# Designing a minibinder against a DUF503 protein

The target is a DUF503 domain-containing protein from Anaerolineaceae. Its binding site lies mainly on β-strands, with a helix and loop residues at the edge.

Target sequence: MHIGILTFQLKLGDSHSLKSKRSQIKPFVNHMHKKFNISISEIDLLEVWDRSVIGCVIVGNEKRFLDSSLKKIYNYMQSTFLDIEFFDEKFEIW

Starting binder sequence: SLSKEQLEEIAAILKAMLKAIEKELKEAESGGGGSDDESDFWFGKKQLKAKEKILKKALKEIEKELKAMS

The two are predicted to dock like this:
Amino acid sequence: MHIGILTFQLKLGDSHSLKSKRSQIKPFVNHMHKKFNISISEIDLLEVWDRSVIGCVIVGNEKRFLDSSLKKIYNYMQSTFLDIEFFDEKFEIW
Amino acid sequence: SLSKEQLEEIAAILKAMLKAIEKELKEAESGGGGSDDESDFWFGKKQLKAKEKILKKALKEIEKELKAMS
């Protein structure tokens, strides 16, 4: 078994409370989960109103497939959620 | 091959994701504590348990590797 890990930060342009952040992150996470059938969740900056660290994990039998899938997933979110700034991405395969 | 430090970082990420899933499962079962019906609909309990199983398996594999390095 191999695992692919993608972590990144996101910033919400107009979020002034934790409730506002959660209401924007939940649809994002749910959409990505349904689109790619991946494990995805907020993993840090939980108490920050307009930023978050997101972790995404996939598993498979081939490292090359996992690497290409993670890059496809990251490119998709950047092109789909234009009102979210994505940065500090890190890709690792184990 | 990954270094011990890289594997420790991956293990920390997996633990954080498992903590998030456990919180979501607790909220799904606890409907009364700070209830939001859309929270119960977020992943569905079945999907959350499936993701939890996969992440726990991955964490066990990494911890086995870390133990072998120490």
């Amino acid at each position: 078994m191999h695992i692919g890990i993608l972590t990144f930060q996101l910033k919400l342009g107009d979020s002034h409370s934790l409730k506002s952040k959660r209401s924007q992150i939940k649809p994002f996470v749910n959409h990505m989960h349904k689109k790619f059938n991946i494990s995805i969740s907020e993993i840090d900056l939980l108490e920050v109103w307009d930023r978050s660290v997101i972790g995404c994990v996939i598993v498979g039998n081939e490292k090359r497939f996992l690497d290409s899938s993670l890059k496809k997933i990251y490119n998709y979110m950047q092109s789909t959620f234009l009102d979210i700034e994505f940065f500090d991405e890190k890709f690792e395969i184990w | 091959s990954l270094s011990k430090e890289q594997l420790e970082e991956i293990a920390a990420i997996l633990k954080a994701m498992l903590k998030a899933i456990e919180k979501e499962l607790k909220e799904a079962e606890s409907g009364g504590g700070g209830s939001d019906d859309e929270s119960d609909f977020w992943f569905g309990k079945k999907q959350l348990k499936a993701k939890e199983k996969i992440l726990k398996k991955a964490l066990k594999e990494i911890e086995k590797e870390l133990k072998a390095m120490s």

The binder has 70 residues and two helices. The first lies against the target's Ile5, Ile43 and Val57, and the second reaches from the target's His33 to Ile3 and Trp94. Every structure and outcome described here is a computational prediction, with nothing measured. Each variant is built on and compared with the reference, the best design up to that point.

## 1. Ala58Val + Glu65Gln

The predicted effect is negative. In the reference, these second-helix positions rest on the target's Ile3 and Trp94, respectively, but the variant has no reliable placement. Valine is bulkier and less suited to a helix than alanine, which may matter, although the lost charge could also contribute.

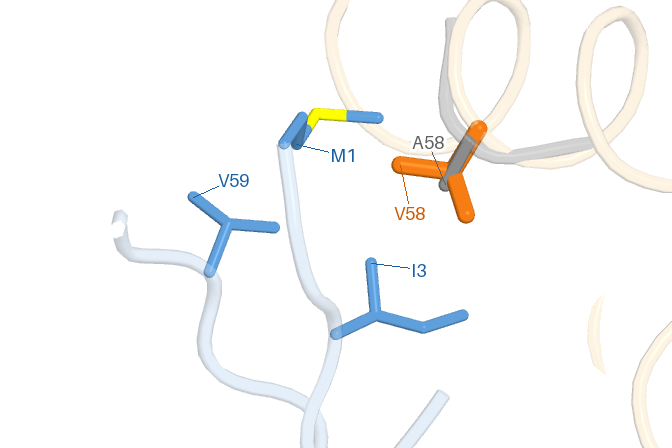
Ala58Val overlaid on the reference pose near target Met1, Ile3 and Val59, with the old side chain gray, the new one orange and target residues blue. Here and below, any dashes link polar atoms that lie close in one sampled model; the discussion ignores those that don't recur across predictions.

## 2. Ile13Phe + Leu14Ile

Computed binding goes down. Ile13 in the first helix covers the target's Ile5, Thr7 and Ile43, while Leu14 meets Val57. Both replacements remain hydrophobic, yet the complex becomes uncertain. Shape may be the problem, though neither substitution can be singled out.

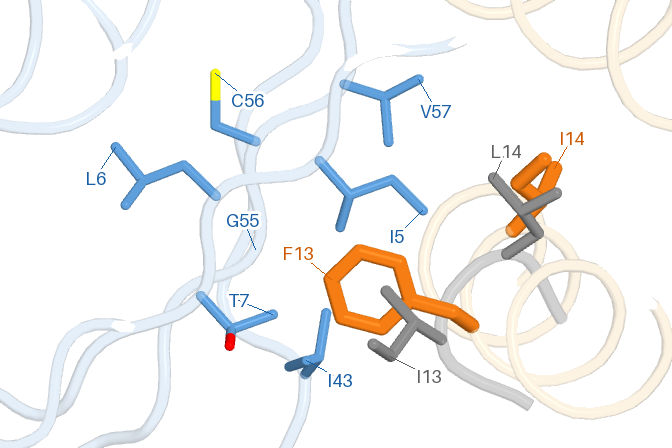
Ile13Phe + Leu14Ile near target Ile5, Thr7, Ile43 and Val57.

## 3. Ala16Gly

This substitution is predicted to be harmful. Glycine removes the methyl group that touches the target's Ile43, and no dependable pose emerges. The likely costs are lost packing and a more flexible first helix.

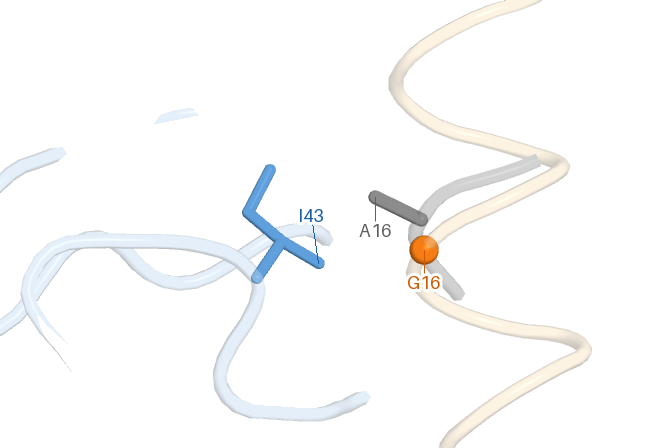
Ala16Gly beside target Ile43.

## 4. Glu24Asp + Lys51Ser

The modelled interaction gets stronger, and this variant becomes the reference. Lys51, in the second helix, lies against the target's His33, Ile38 and Ser39 and hydrogen-bonds to Asn37. Serine instead hydrogen-bonds to His33 while staying against Ser39, suggesting that a small polar group suits this spot.

Position 24 has no stable contact before or after, and the binder's Glu9 is no longer close to the like-charged target Glu92. The gain cannot be assigned to serine alone.

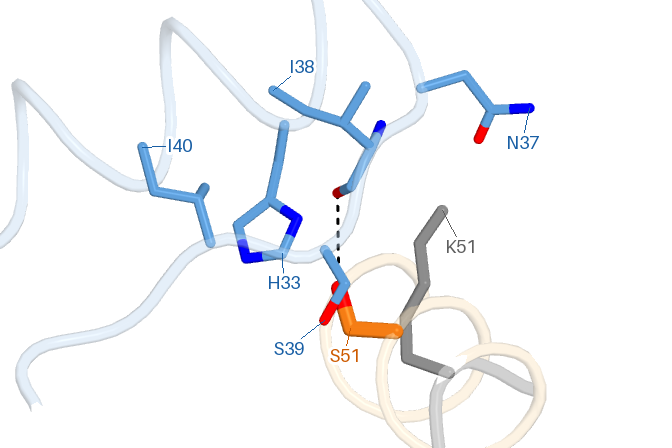
Lys51Ser among target His33, Asn37, Ile38 and Ser39.

## 5. Leu7Met + Ile13Ala

The pair is inferior by the score, and its position on the target is unresolved. Leu7 normally touches the target's Trp94. Methionine keeps that position hydrophobic, whereas alanine removes most of the side chain covering the target's Ile5, Thr7 and Ile43, making it the more plausible cause.

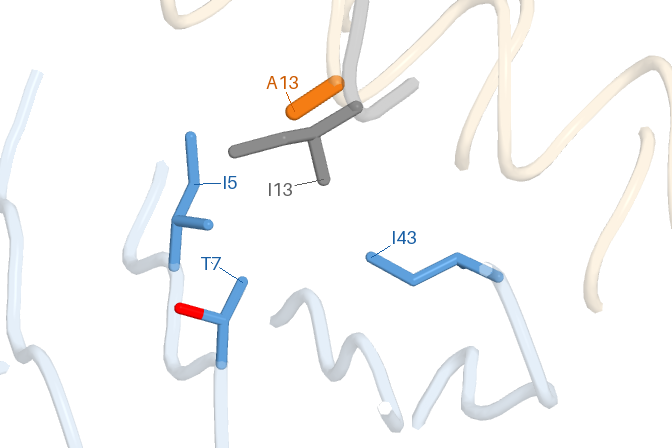
Ile13Ala opposite target Ile5, Thr7 and Ile43.

## 6. Ala20Leu + Glu27Lys + Leu55Ile

Predicted binding weakens, with no convincing arrangement of the two proteins. In the reference, Ala20 only grazes the target's Ser41 and Glu42, Glu27 has no lasting partner, and Leu55 sits on Ser39 and Val57. Added bulk near polar residues, a charge reversal or altered branching could each be responsible.

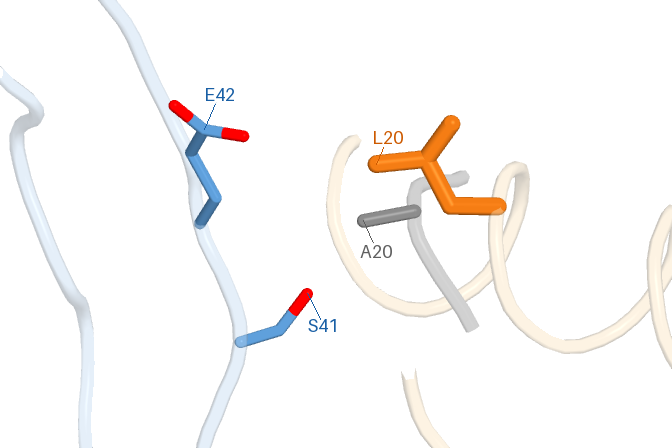
Ala20Leu beside target Ser41 and Glu42.

## 7. Ser51Ala + Glu61Asp

The predicted effect is strongly negative, and the pose is uncertain. Alanine lacks the hydroxyl that bonds to the target's His33, while aspartate shortens a second-helix side chain that reaches the target's Trp94. Either loss could loosen the interface.

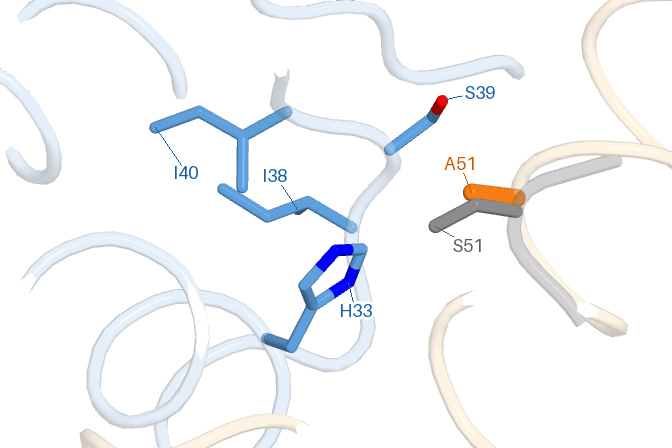
Ser51Ala overlaid on the reference pose near target His33 and Ser39.

## 8. Ala58Leu

Computed binding falls. Leucine keeps alanine's contact with the target's Ile3 and adds Val59, so an extra contact is no guarantee of improvement. The larger side chain may disturb the seating of the helix, consistent with the earlier valine variant. The binder's Lys23 also comes near the target's Arg22, a potentially repulsive pairing.

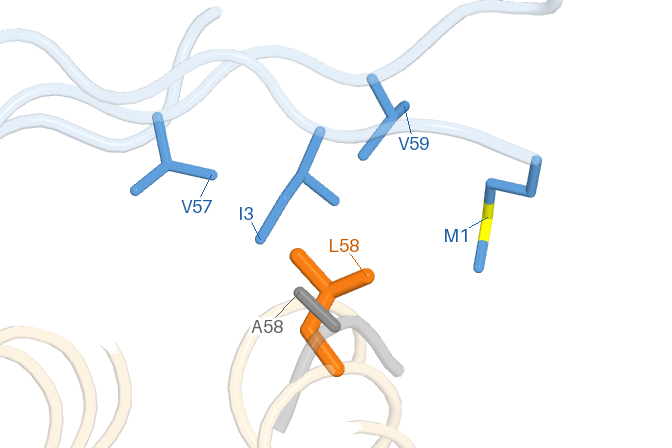
Ala58Leu near target Ile3 and Val59.

## 9. Ile10Leu

The exchange is predicted to be harmless, but brings no clear gain and is not kept. Both isomers touch the target's Ile5 and Glu92 from the first helix, so this position appears to accept either shape. New contacts elsewhere, from binder Ile21 to target Ser41 and binder Ile54 to target Ile38 and Ser39, make no evident difference.

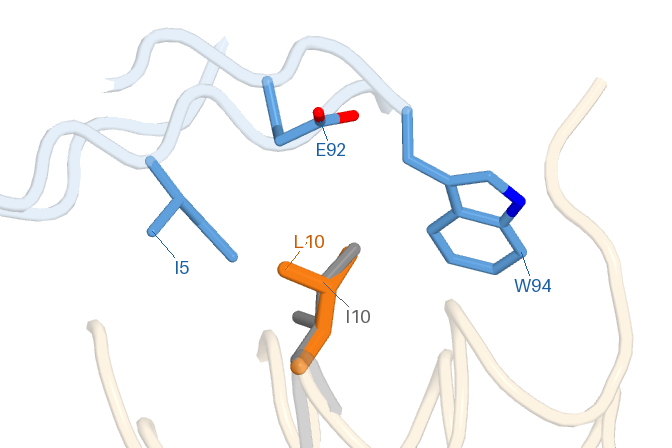
Ile10Leu near target Ile5, Glu92 and Trp94.

## 10. Gln6Glu

The predicted effect is positive, and Glu6 is carried forward. Glutamine, early in the first helix, only brushes the target's Glu92, and glutamate puts a like charge nearby. These contacts do not explain the gain. One possibility is that a negative charge near the helix's amino end stabilizes the binder itself.

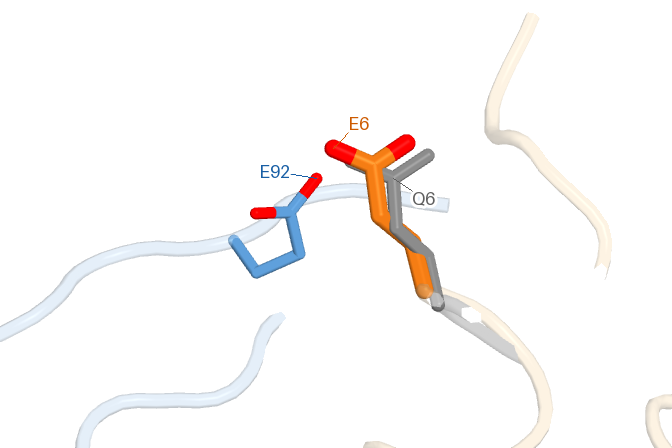
Gln6Glu beside target Glu92.

## 11. Ile10Met + Met17His

The modelled interaction gets weaker. Met10 retains the target's Ile5 and Glu92 and adds Trp94. Met17, in the middle of the first helix, spans the target's Ser39, Ile40, Ile43, Gly55, Cys56 and Val57. Histidine hydrogen-bonds to Ser39 and reaches Ser41, but loses Gly55 and Cys56.

A rigid polar ring may fit this largely nonpolar surface less well than flexible methionine. A new salt bridge from binder Glu9 to target Lys90, accompanied by a close approach to Glu92, does not rescue the variant.

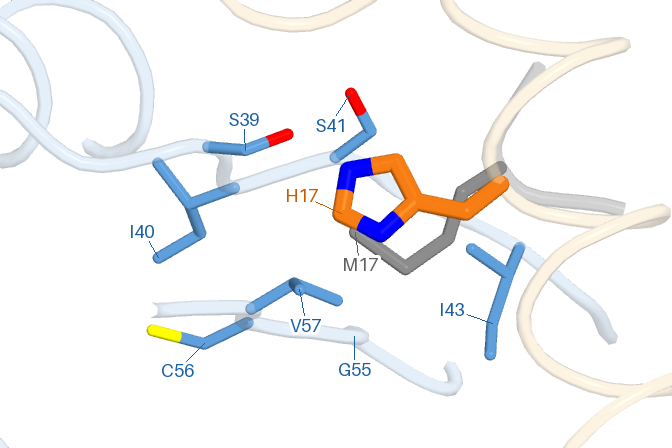
Met17His near target Ser39, Ser41, Gly55, Cys56 and Val57.

## 12. Met17Leu + Ala20Gly + Ser51Arg

This combination is predicted to be harmful. Leu17 gains the target's Ser41 but gives up Ser39, Gly55 and Cys56, and Gly20 keeps only a marginal contact with Ser41. Arg51 trades serine's packing against Ser39 for hydrogen bonds to the target's His33 and Ile38 backbone.

Farther along the second helix, Ile62 and Glu65 lose the target's Ile3 and Trp94, respectively. The lost packing may outweigh the new bonds.

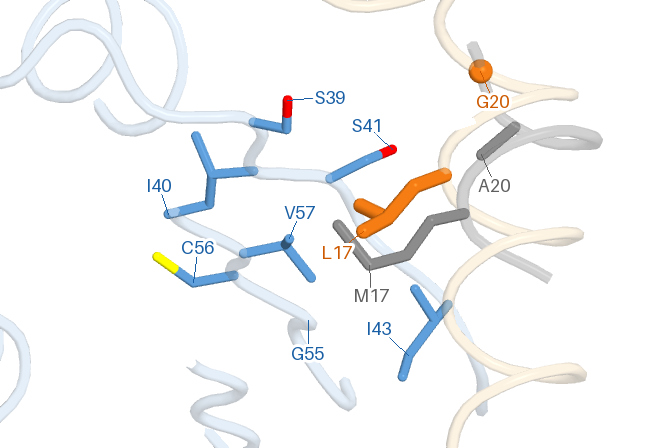
Met17Leu + Ala20Gly near target Ser39, Ser41, Ile43 and Gly55.

## 13. Met17Trp + Leu55His

Computed binding drops sharply, and no trustworthy pose remains. The original side chains converge from opposite helices on the target's Ser39 and Val57. Two rigid rings, one very large and one polar, probably fit this shared space poorly.

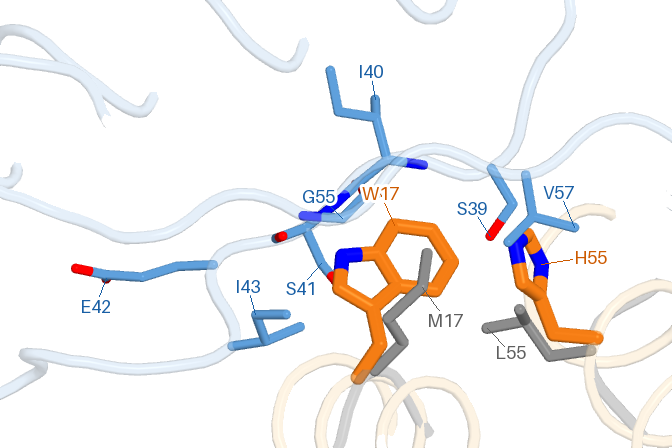
Met17Trp + Leu55His overlaid on the reference pose near target Ser39, Gly55 and Val57.

## 14. Asp36Ala + Ser51Leu

The variant is far inferior by the score and cannot be placed with confidence. Asp36 lies in the binder's loop without a steady target partner, whereas Ser51 sits against the target's Ser39. As with alanine, a nonpolar residue at 51 accompanies a large loss, although an effect on the loop cannot be excluded.

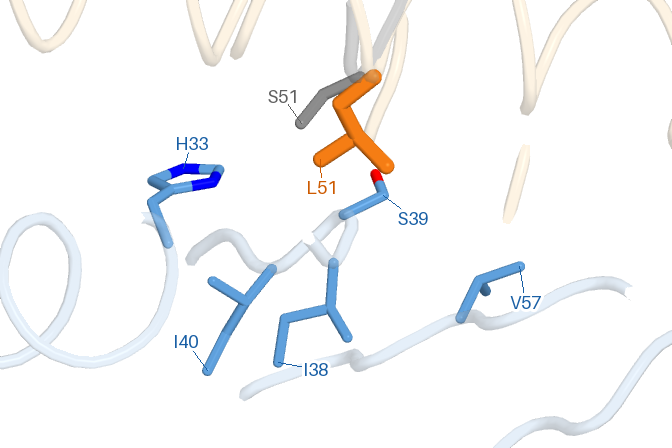
Ser51Leu overlaid on the reference pose near target His33, Ile38 and Ser39.

## 15. Leu2Tyr + Ala16Lys

Together these are predicted to be helpful, and both enter the reference. At the binder's amino terminus, Leu2 touches the target's Glu92 and Trp94. Tyrosine lies against Ile93 and Trp94 and hydrogen-bonds to the Ile93 backbone. Lys16 preserves alanine's contact with the target's Ile43, presumably through its hydrocarbon stem.

The binder's Ser51 also gains packing against target His33, and its Ile54 against Ile38 and Ser39. Aromatic packing may help, but the contributions are not separated.

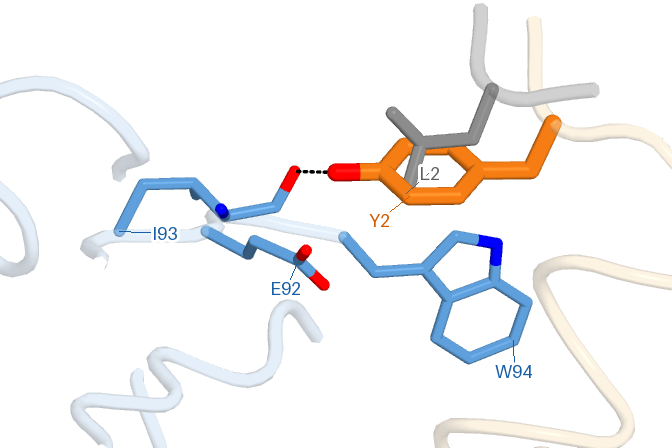
Leu2Tyr beside target Glu92, Ile93 and Trp94.

## 16. Glu9Arg + Ile10Leu + Ile13Phe

Computed binding goes up, and all three substitutions are kept. Position 9 has no persistent contact in either form. Position 10 shifts from the target's Ile5 to Trp94, while Phe13 covers Ile5 as well as the Thr7 and Ile43 that isoleucine touches in the reference.

Elsewhere, binder Lys16 forms a salt bridge with target Asp44, Asp24 hydrogen-bonds to target Ser41, and Glu6 meets target Trp94. The binder's Tyr2 loses its hydrogen bond, Leu7 leaves Trp94 and Met17 leaves Ile40, suggesting that the first helix resettles. Ile10Leu is neutral alone and Ile13Phe fares poorly with Leu14Ile, so context appears to matter.

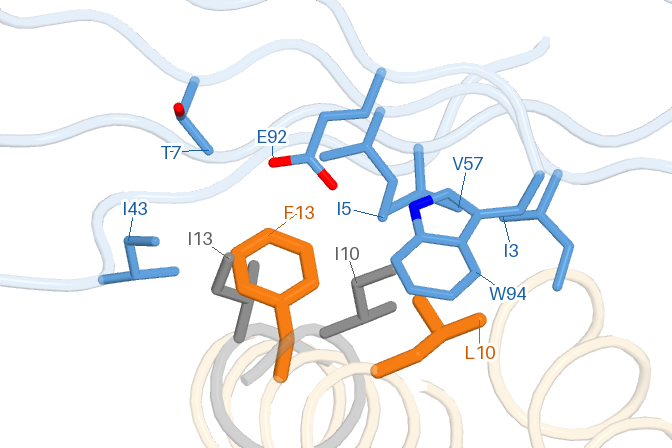
Ile13Phe + Ile10Leu near target Ile5, Thr7, Ile43 and Trp94.

## The resulting design

Variant 16 is the best overall, with a confidently modelled interface and predicted binding far above the start. It carries Leu2Tyr + Gln6Glu + Glu9Arg + Ile10Leu + Ile13Phe + Ala16Lys + Glu24Asp + Lys51Ser.

Final sequence: SYSKEELERLAAFLKKMLKAIEKDLKEAESGGGGSDDESDFWFGKKQLKASEKILKKALKEIEKELKAMS

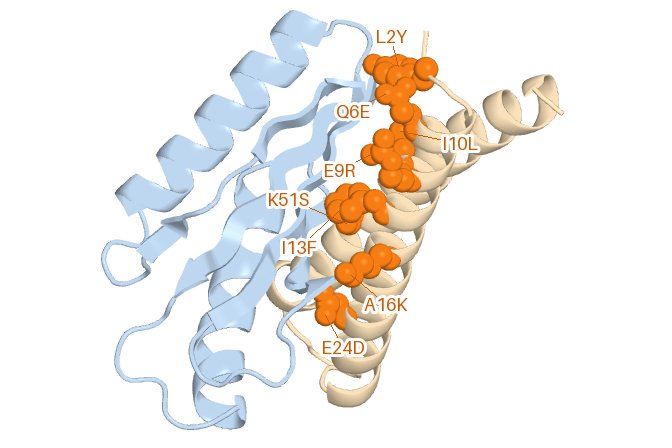
The final complex, with the target pale blue, the binder pale orange and side chains that differ from the start as orange spheres.

## What the target asks of a binder

The predictions favor hydrophobic coverage of the target's strands. Binder Phe13 covers Ile5, Thr7 and Ile43, while Leu14, flexible Met17 and Leu55 gather around Val57. Small Ala58 and Ile62 meet the target's Ile3, and binder Tyr2, Glu6 and Leu10 surround its Trp94.

Polar partners complete the modelled interface: binder Lys16 with target Asp44, Asp24 with target Ser41, and Ser51, whose hydrogen bond now goes to target Ser39.

Single substitutions argue against glycine at binder position 16 and extra bulk at 58. Evidence from combinations, which is less certain, argues against shrinking 13, replacing Met17 or Leu55, and putting a nonpolar residue at 51. Throughout, the predictions appear to favor well-fitted side chains over simply adding contacts.